# Redesigning a minibinder for a Bacillus DUF3846 domain-containing protein

The target is a DUF3846 domain-containing protein from Bacillus: MEKEPVIKGILVPPPGGERRVYKNVDIANDLKGYQTIVGGYIEVAYINAERTIAAIFNEEGKIIDLPANIDIGFDKIVGTVFIVGADGEEFRSLTEDERKIALEWLDKHMIN

The starting binder is: MRFVPDIRIQARSSNDDQRIYRATITFEDGGYYYLDIRRPADDDDDDQEAAVRARIRRRLELLA

Predicted complex (target, then binder):
């Protein structure tokens, strides 16, 4: 199958003074789509050793003082995070198994 | 954790609408971390690389 024009992933907004929420969303699978979600240029990190699950977030988030969201130990990821599947340099929808892995990772790393 | 990261920035293959720059951060224990920075494919390449390197340096300062 060619590149999906719309991909399913998990949207993870930072804490907003209420309960932590995250939700399944569909986004456009292009740079403009990712940039709209995070509010700027994007940075990508991978949550698993195989690098098949990616987290997308704002490259400049700390510079513009976005709220802390996810703690990976040596770094804190700030602002809105979008989690998707990855196939090399292309993004794709999360599979159901990958969604479960991502949710477990979020349970361990989301900042309350 | 005390570390002095070794950072290498490589331009990666781009897709239709984006260029990808990969910073590899290497830790003393042999672990490593990829930070991929994605920019529009039609940006000025020389200015893009300088901007990416500046962003990575700034992120390192913010880690400390």
């Amino acid at each position: 199958m060619e590149k999906e024009p719309v991909i399913k992933g998990i949207l993870v907004p930072p804490p907003g003074g209420e309960r932590r929420v995250y939700k399944n969303v569909d986004i456009a699978n292009d740079l403009k789509g990712y940039q709209t979600i995070v509010g700027g240029y994007i940075e990508v990190a991978y949550i698993n050793a195989e690098r098949t699950i990616a987290a997308i977030f704002n490259e400049e988030g700390k510079i513009i003082d976005l709220p802390a969201n996810i703690d990976i130990g040596f770094d804190k990821i700030v602002g809105t995070v979008f989690i998707v599947g990855a196939d090399g340099e292309e993004f794709r929808s999360l599979t159901e198994d990958e969604r479960k892995i991502a949710l477990e990772w979020l349970d361990k790393h989301m900042i309350n | 954790m005390r570390f002095v990261p070794d950072i290498r920035i490589q331009a990666r293959s781009s897709n239709d609408d984006q260029r990808i720059y990969r910073a590899t951060i290497t830790f003393e224990d042999g672990g490593y971390y990829y930070l991929d920075i994605r920019r529009p494919a039609d940006d000025d390449d020389d200015d893009q690389e300088a901007a990416v390197r500046a962003r990575i340096r700034r992120r390192l300062e913010l880690l400390a």

All structures and outcomes described here are computed predictions, and none comes from an experiment.

## The binder's third strand and its neighbours

The first variant changes F to K at position 27 and L to V at position 35, and is predicted to be tolerated, with no clear gain. On the binder's second strand, K27 rests against target F74 as the phenylalanine did, presumably through its long hydrocarbon stem. On the third strand, V35 keeps the contact with target E43 and adds A45, while binder Y32 loses its hydrogen bond to target R51. The starting design remains the best so far.

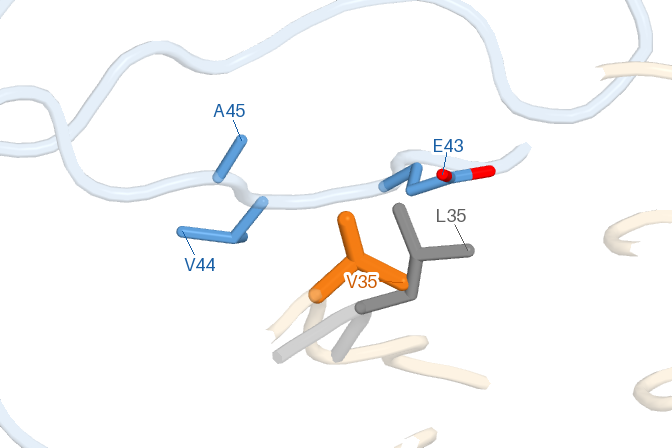
L to V at position 35 beside target E43, V44 and A45, with the old side chain gray, the new one orange and target residues blue. Here and below, any dashes link polar atoms that lie close in one sampled model; only those that persist from model to model count as bonds in the text.

Pairing Y to F at position 33 with L to V at position 35 gives a poorer predicted binder. Binder Y33 lies against target A45, I72 and F74, but the variant cannot be placed reliably on the target. Since V35 is tolerated in the previous pairing, suspicion falls on the missing tyrosine hydroxyl, though the contacts show no role for it.

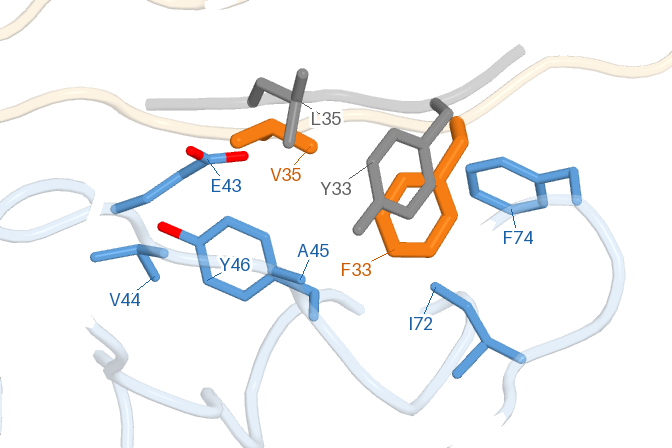
Y to F at position 33 and L to V at position 35, near target E43, A45, I72 and F74.

With R to I at position 12 and Y to E at position 34, the prediction comes out about level. The binder gives up the salt bridge from R12 to target E89 and forms one from E34 to target R51, where the tyrosine had packed. Binder S13 also picks up a hydrogen bond to E89. Gains and losses may cancel, and neither change is kept.

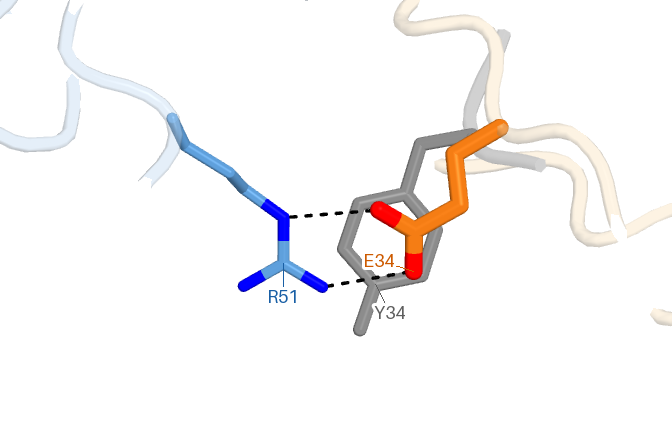
Y to E at position 34, next to target R51.

## The helix and the sheet beside it

Changing R to N at position 55 and L to M at position 63 is predicted to be advantageous. On the binder's helix, R55 forms salt bridges with target E59 and E60; the shorter N55 hydrogen-bonds to both and also touches target I63. M63 meets target F74 and D75 just as the leucine did. A compact polar group may fit this acidic spot better than a long charged one, although the methionine could contribute. Both changes are carried forward.

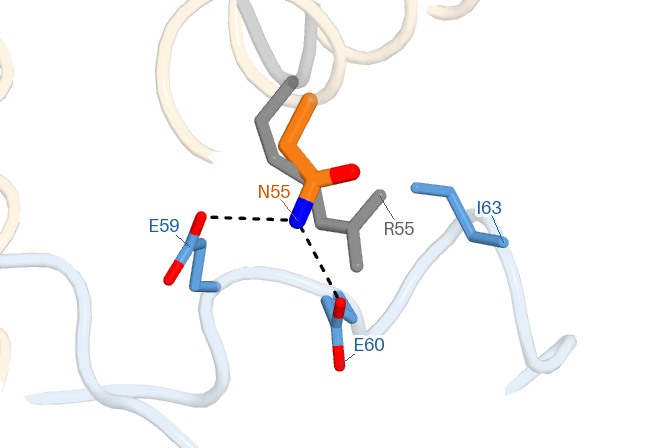
R to N at position 55, with target E59, E60 and I63.

The next variant, R to N at position 38 with R to M at position 39, falls far behind in the prediction. In the best design so far, binder R38 pairs its backbone with target I42 and lies against I42 and F91, while binder R39 rests on target Y41 and forms a salt bridge with E59. The variant has no dependable binding position, plausibly because this end of the third strand loses both reach and positive charge.

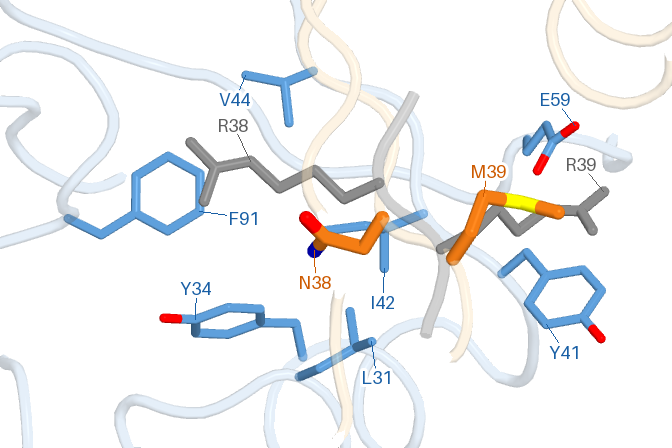
R to N at position 38 and R to M at position 39, overlaid on the earlier design's pose near target Y41, I42, E59 and F91.

Three changes to the first strand, Q to V at position 10, A to V at position 11 and S to F at position 13, are predicted to be damaging. Of the original residues, only S13 even grazes the target, at E89, yet the variant's placement becomes uncertain. The contacts do not explain this result.

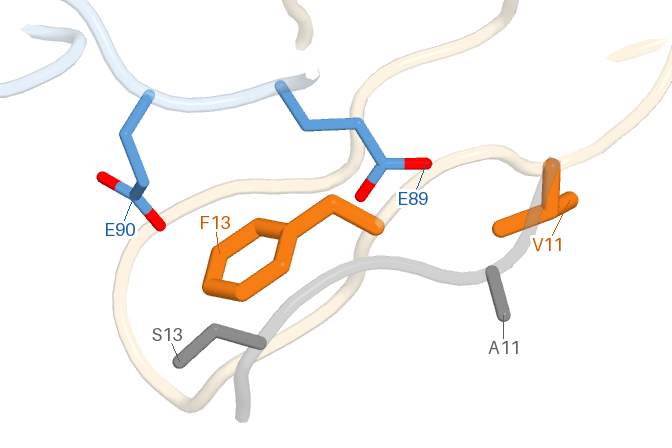
S to F at position 13 and A to V at position 11, overlaid on the earlier design's pose beside target E89 and E90.

A variant with R to F at position 38 and N to Y at position 55 is predicted to bind more weakly. Binder F38 reaches a hydrophobic patch of target L31, I42, V44 and F91, but loses the hydrogen bonds to the backbones of I42 and E89. Binder Y55 bonds to target E43 and the backbone of E59, leaving E60 and I63. The added packing may not repay the lost strand pairing, or the tyrosine may be too bulky for its site.

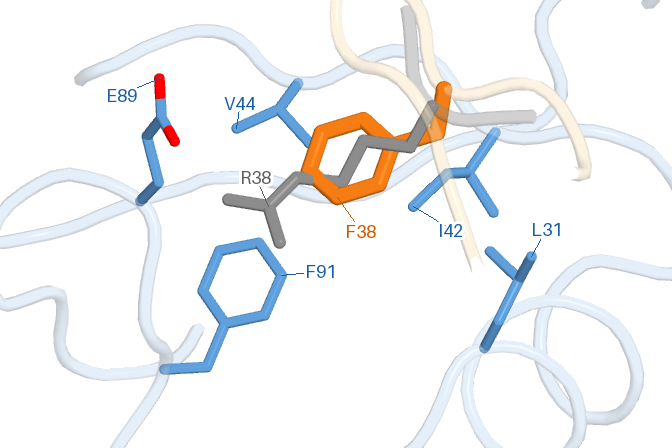
R to F at position 38, among target L31, I42, V44, E89 and F91.

Combining L to T at position 35 with R to K at position 59 yields a better predicted binder. Where the leucine only packed, binder T35 offers target E43 a hydrogen bond. Binder K59 keeps the arginine's salt bridge to E43 and drops the one to D75, but bonds to the backbone of target E59 and lies along K62 and I63. The close approach of like charges between the arginine and target K62 also disappears. Better polar matching around E43 may explain the gain, and both changes join the best design so far.

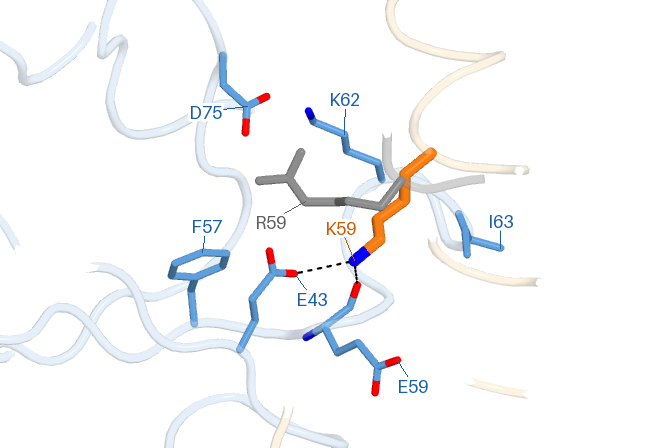
R to K at position 59, with target E43, E59, K62, I63 and D75.

Changing R to V at position 39, N to V at position 55 and K to W at position 59 is predicted to be severely damaging. All three original residues make polar contacts with target E59, and N55 and K59 also engage target E60 and E43, respectively. No reliable complex emerges for the variant. Hydrophobic replacements would probably leave these acidic groups without partners.

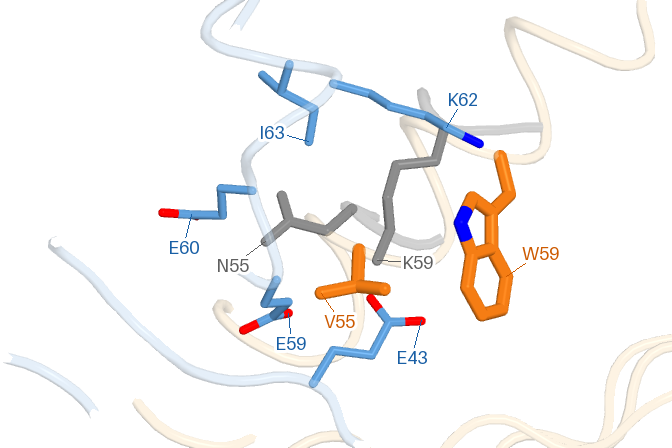
K to W at position 59 and N to V at position 55, overlaid on the earlier design's pose near target E43, E59, E60, K62 and I63.

The variant carrying R to I at position 12, R to Y at position 38 and A to N at position 64 comes out ahead in the prediction. Neither I12 nor N64 holds a lasting contact, and the salt bridge from position 12 to target E89 is gone. Binder Y38 preserves the arginine's packing against target I42, V44 and F91 and, unlike the earlier phenylalanine, its hydrogen bonds to the backbones of I42 and E89. Binder Y33 now reaches target I72, and T35 reaches target V44 and A45. A ring that can also hydrogen-bond may suit this site, though its effect is not isolated. All three changes are kept.

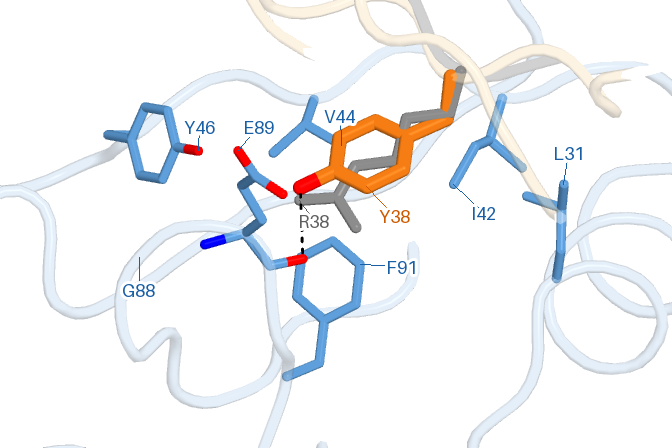
R to Y at position 38, surrounded by target L31, I42, V44, E89 and F91.

## The rim, the loops and the paired strand

Together, S to K at position 13 and D to F at position 17 make a poorer predicted binder. Position 13 trades a hydrogen bond to target E89 for a salt bridge to E90. In the binder's loop, F17 only brushes target L31, as the aspartate did. Packing on target F74, I72 and V44 is lost elsewhere, which may outweigh the new charge pair.

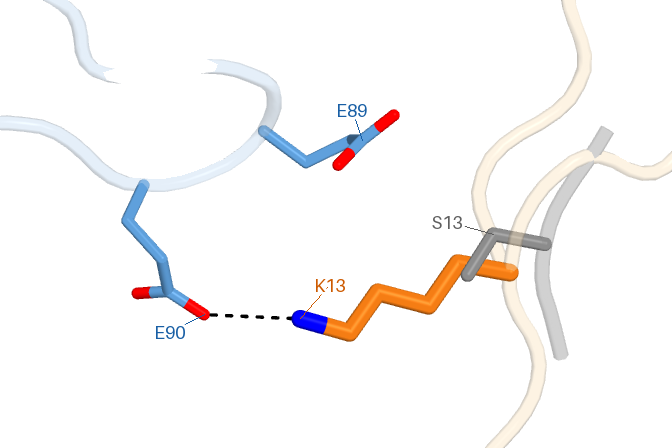
S to K at position 13, beside target E89 and E90.

Weaker binding is also predicted for D to T at position 36, L to K at position 62 and M to T at position 63. Binder T36 retains backbone pairing with target V44 but loses the hydrogen bond to Y46. The new lysine gains a salt bridge to target D65, while the short T63 gives up the methionine's contact with target D75. Contacts with target F74 and I72 lapse too, so again an outlying salt bridge seems insufficient compensation.

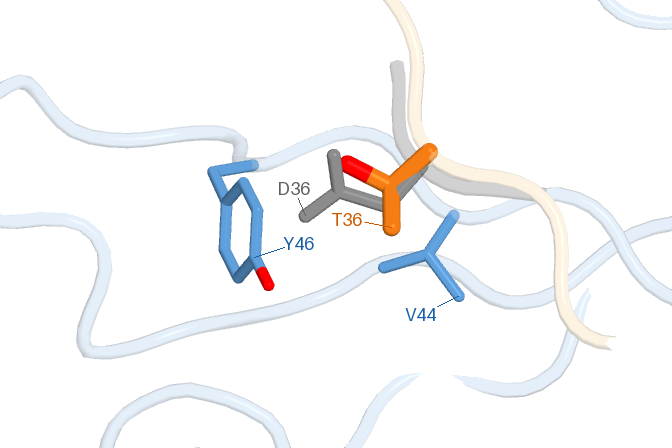
D to T at position 36, with target V44 and Y46.

The pairing of N to S at position 15 with D to F at position 17 comes out behind in the prediction. Position 15 has no stable contact before or after, and F17 hardly reaches target L31. The effect appears indirect: binder Y33 loses target I72, and binder T35 loses target V44 and A45.

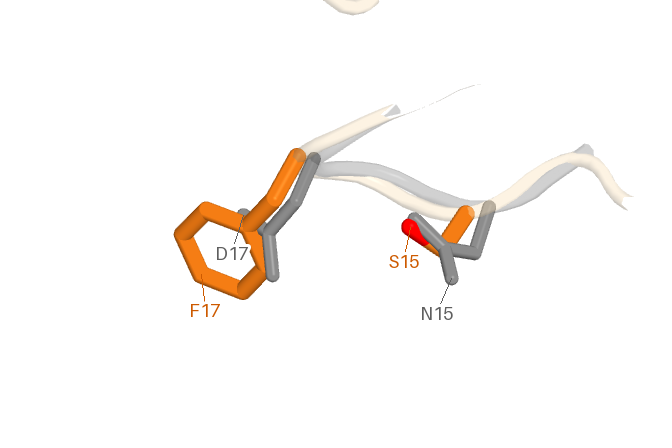
D to F at position 17 and N to S at position 15, with no target residue near enough to draw.

When D to F at position 17 comes with A to D at position 51, the result is again predicted to be damaging. F17 still finds little to touch. On the helix, D51 brings a negative charge close to target E60, where the alanine made no regular contact. Repulsion may add to the cost of lost packing on target F74, I72 and V44.

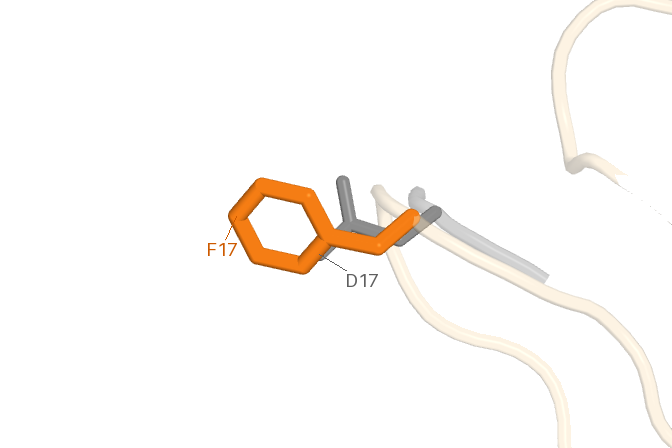
D to F at position 17, with no target residue within drawing range.

Another variant joins D to F at position 17 with A to S at position 54 and R to E at position 57, and is predicted to bind more weakly. Neither helix position engages the target in either form, and packing on target F74, I72 and V44 slips again. The recurring F17 is a plausible cause, since it replaces a water-friendly loop residue with a ring that gains no real partner.

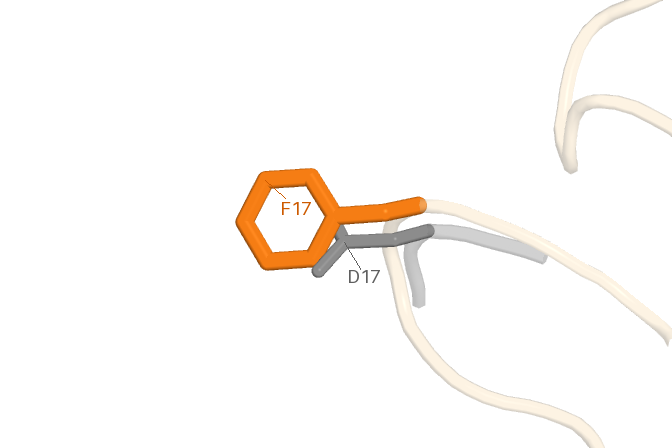
D to F at position 17, too far from the target for any of its residues to appear.

Changing I to E at position 20 and R to Y at position 39 produces a far poorer predicted binder, with no trustworthy placement. Binder I20 lies against target E89, so a glutamate there would probably be repelled. Y39 might still rest on target Y41, but cannot replace the arginine's salt bridge to target E59. Either change could be responsible.

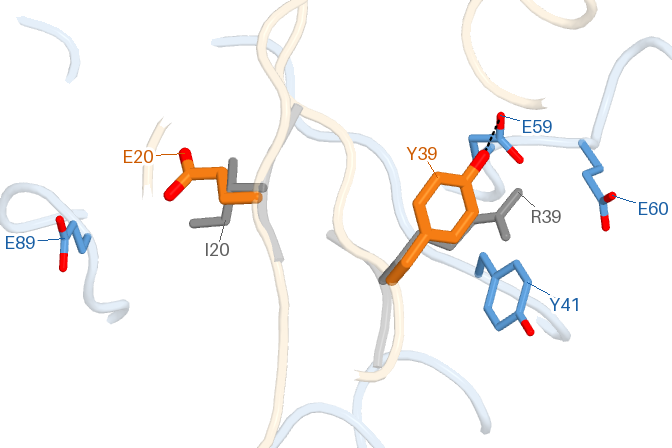
R to Y at position 39 and I to E at position 20, overlaid on the earlier design's pose near target Y41, E59, E60 and E89.

With D to F at position 17 and A to P at position 41, the design falls behind in the prediction. Neither loop residue gains a contact. Binder T35 adds a hydrogen bond to the backbone of target V44, but packing on V44, I72 and F74 is lost. This resembles the other F17 variants, although that change is never tested alone.

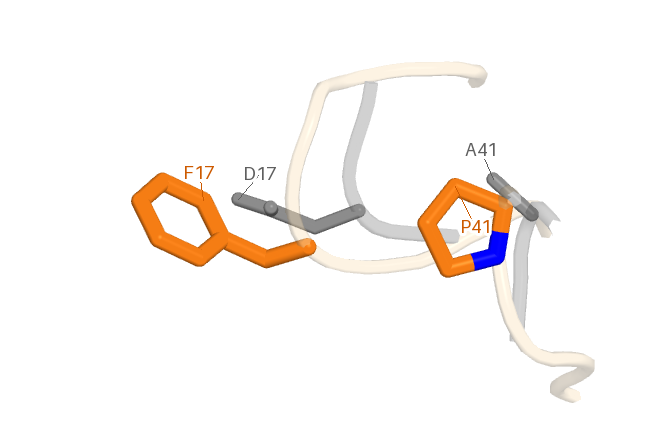
D to F at position 17 and A to P at position 41, with no target residue close enough to show.

Changing Y to P at position 34 and D to I at position 43 is predicted to be damaging. Binder Y34 lies against target Y46 and R51 and hydrogen-bonds to R51; proline loses these contacts and, lacking a backbone NH, generally suits strands poorly. Binder I43 only skims target Y41, where the aspartate had packed. New contacts from binder Y33 to target D75 apparently do not make up the difference.

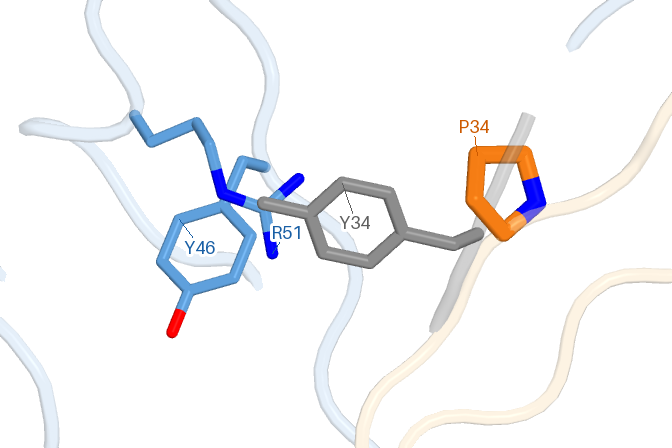
Y to P at position 34, beside target Y46 and R51.

## The interface as a whole

The best design overall carries I12, T35, Y38, N55, K59, M63 and N64, and comes out far ahead of the start, with a confidently predicted interface.

Its sequence is: MRFVPDIRIQAISSNDDQRIYRATITFEDGGYYYTDIYRPADDDDDDQEAAVRANIRRKLELMN

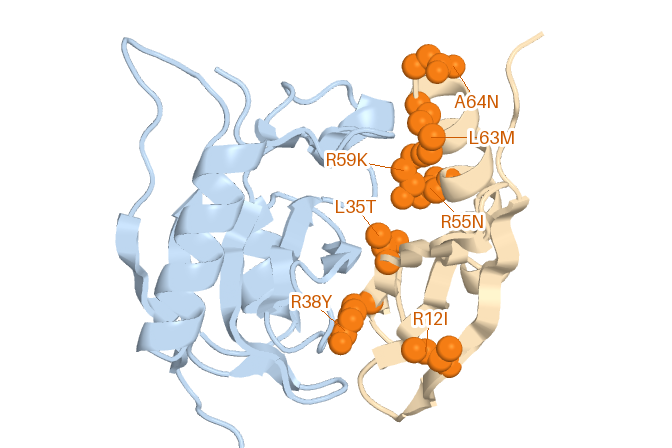
The final complex, with the target pale blue, the binder pale orange and side chains that differ from the start as orange spheres.

The predictions favor a binder whose third strand pairs with the target's backbone, position 36 with target V44 and position 38 with target I42. At 38 they favor a side chain, such as tyrosine, that covers target I42, V44 and F91 while preserving the hydrogen bonds. Binder F27 and Y33 cover the hydrophobic patch at target I72 and F74, while Y34 and D36 supply polar contacts around target R51 and Y46.

The acidic cluster of target E43, E59 and E60 is best served in these models by well-fitted polar partners: a small hydroxyl at binder position 35, arginine at 39, a compact amide at 55 and lysine at 59. Because the changes come in groups, each individual preference is an inference.

The predictions argue most strongly against replacing binder R39, as every variant lacking it falls far behind. They also disfavor variants with hydrophobic residues facing the acidic cluster, acids beside target E60 or E89, proline in the third strand or phenylalanine at loop position 17, and those that gain a salt bridge at the rim while losing packing on target I72 and F74.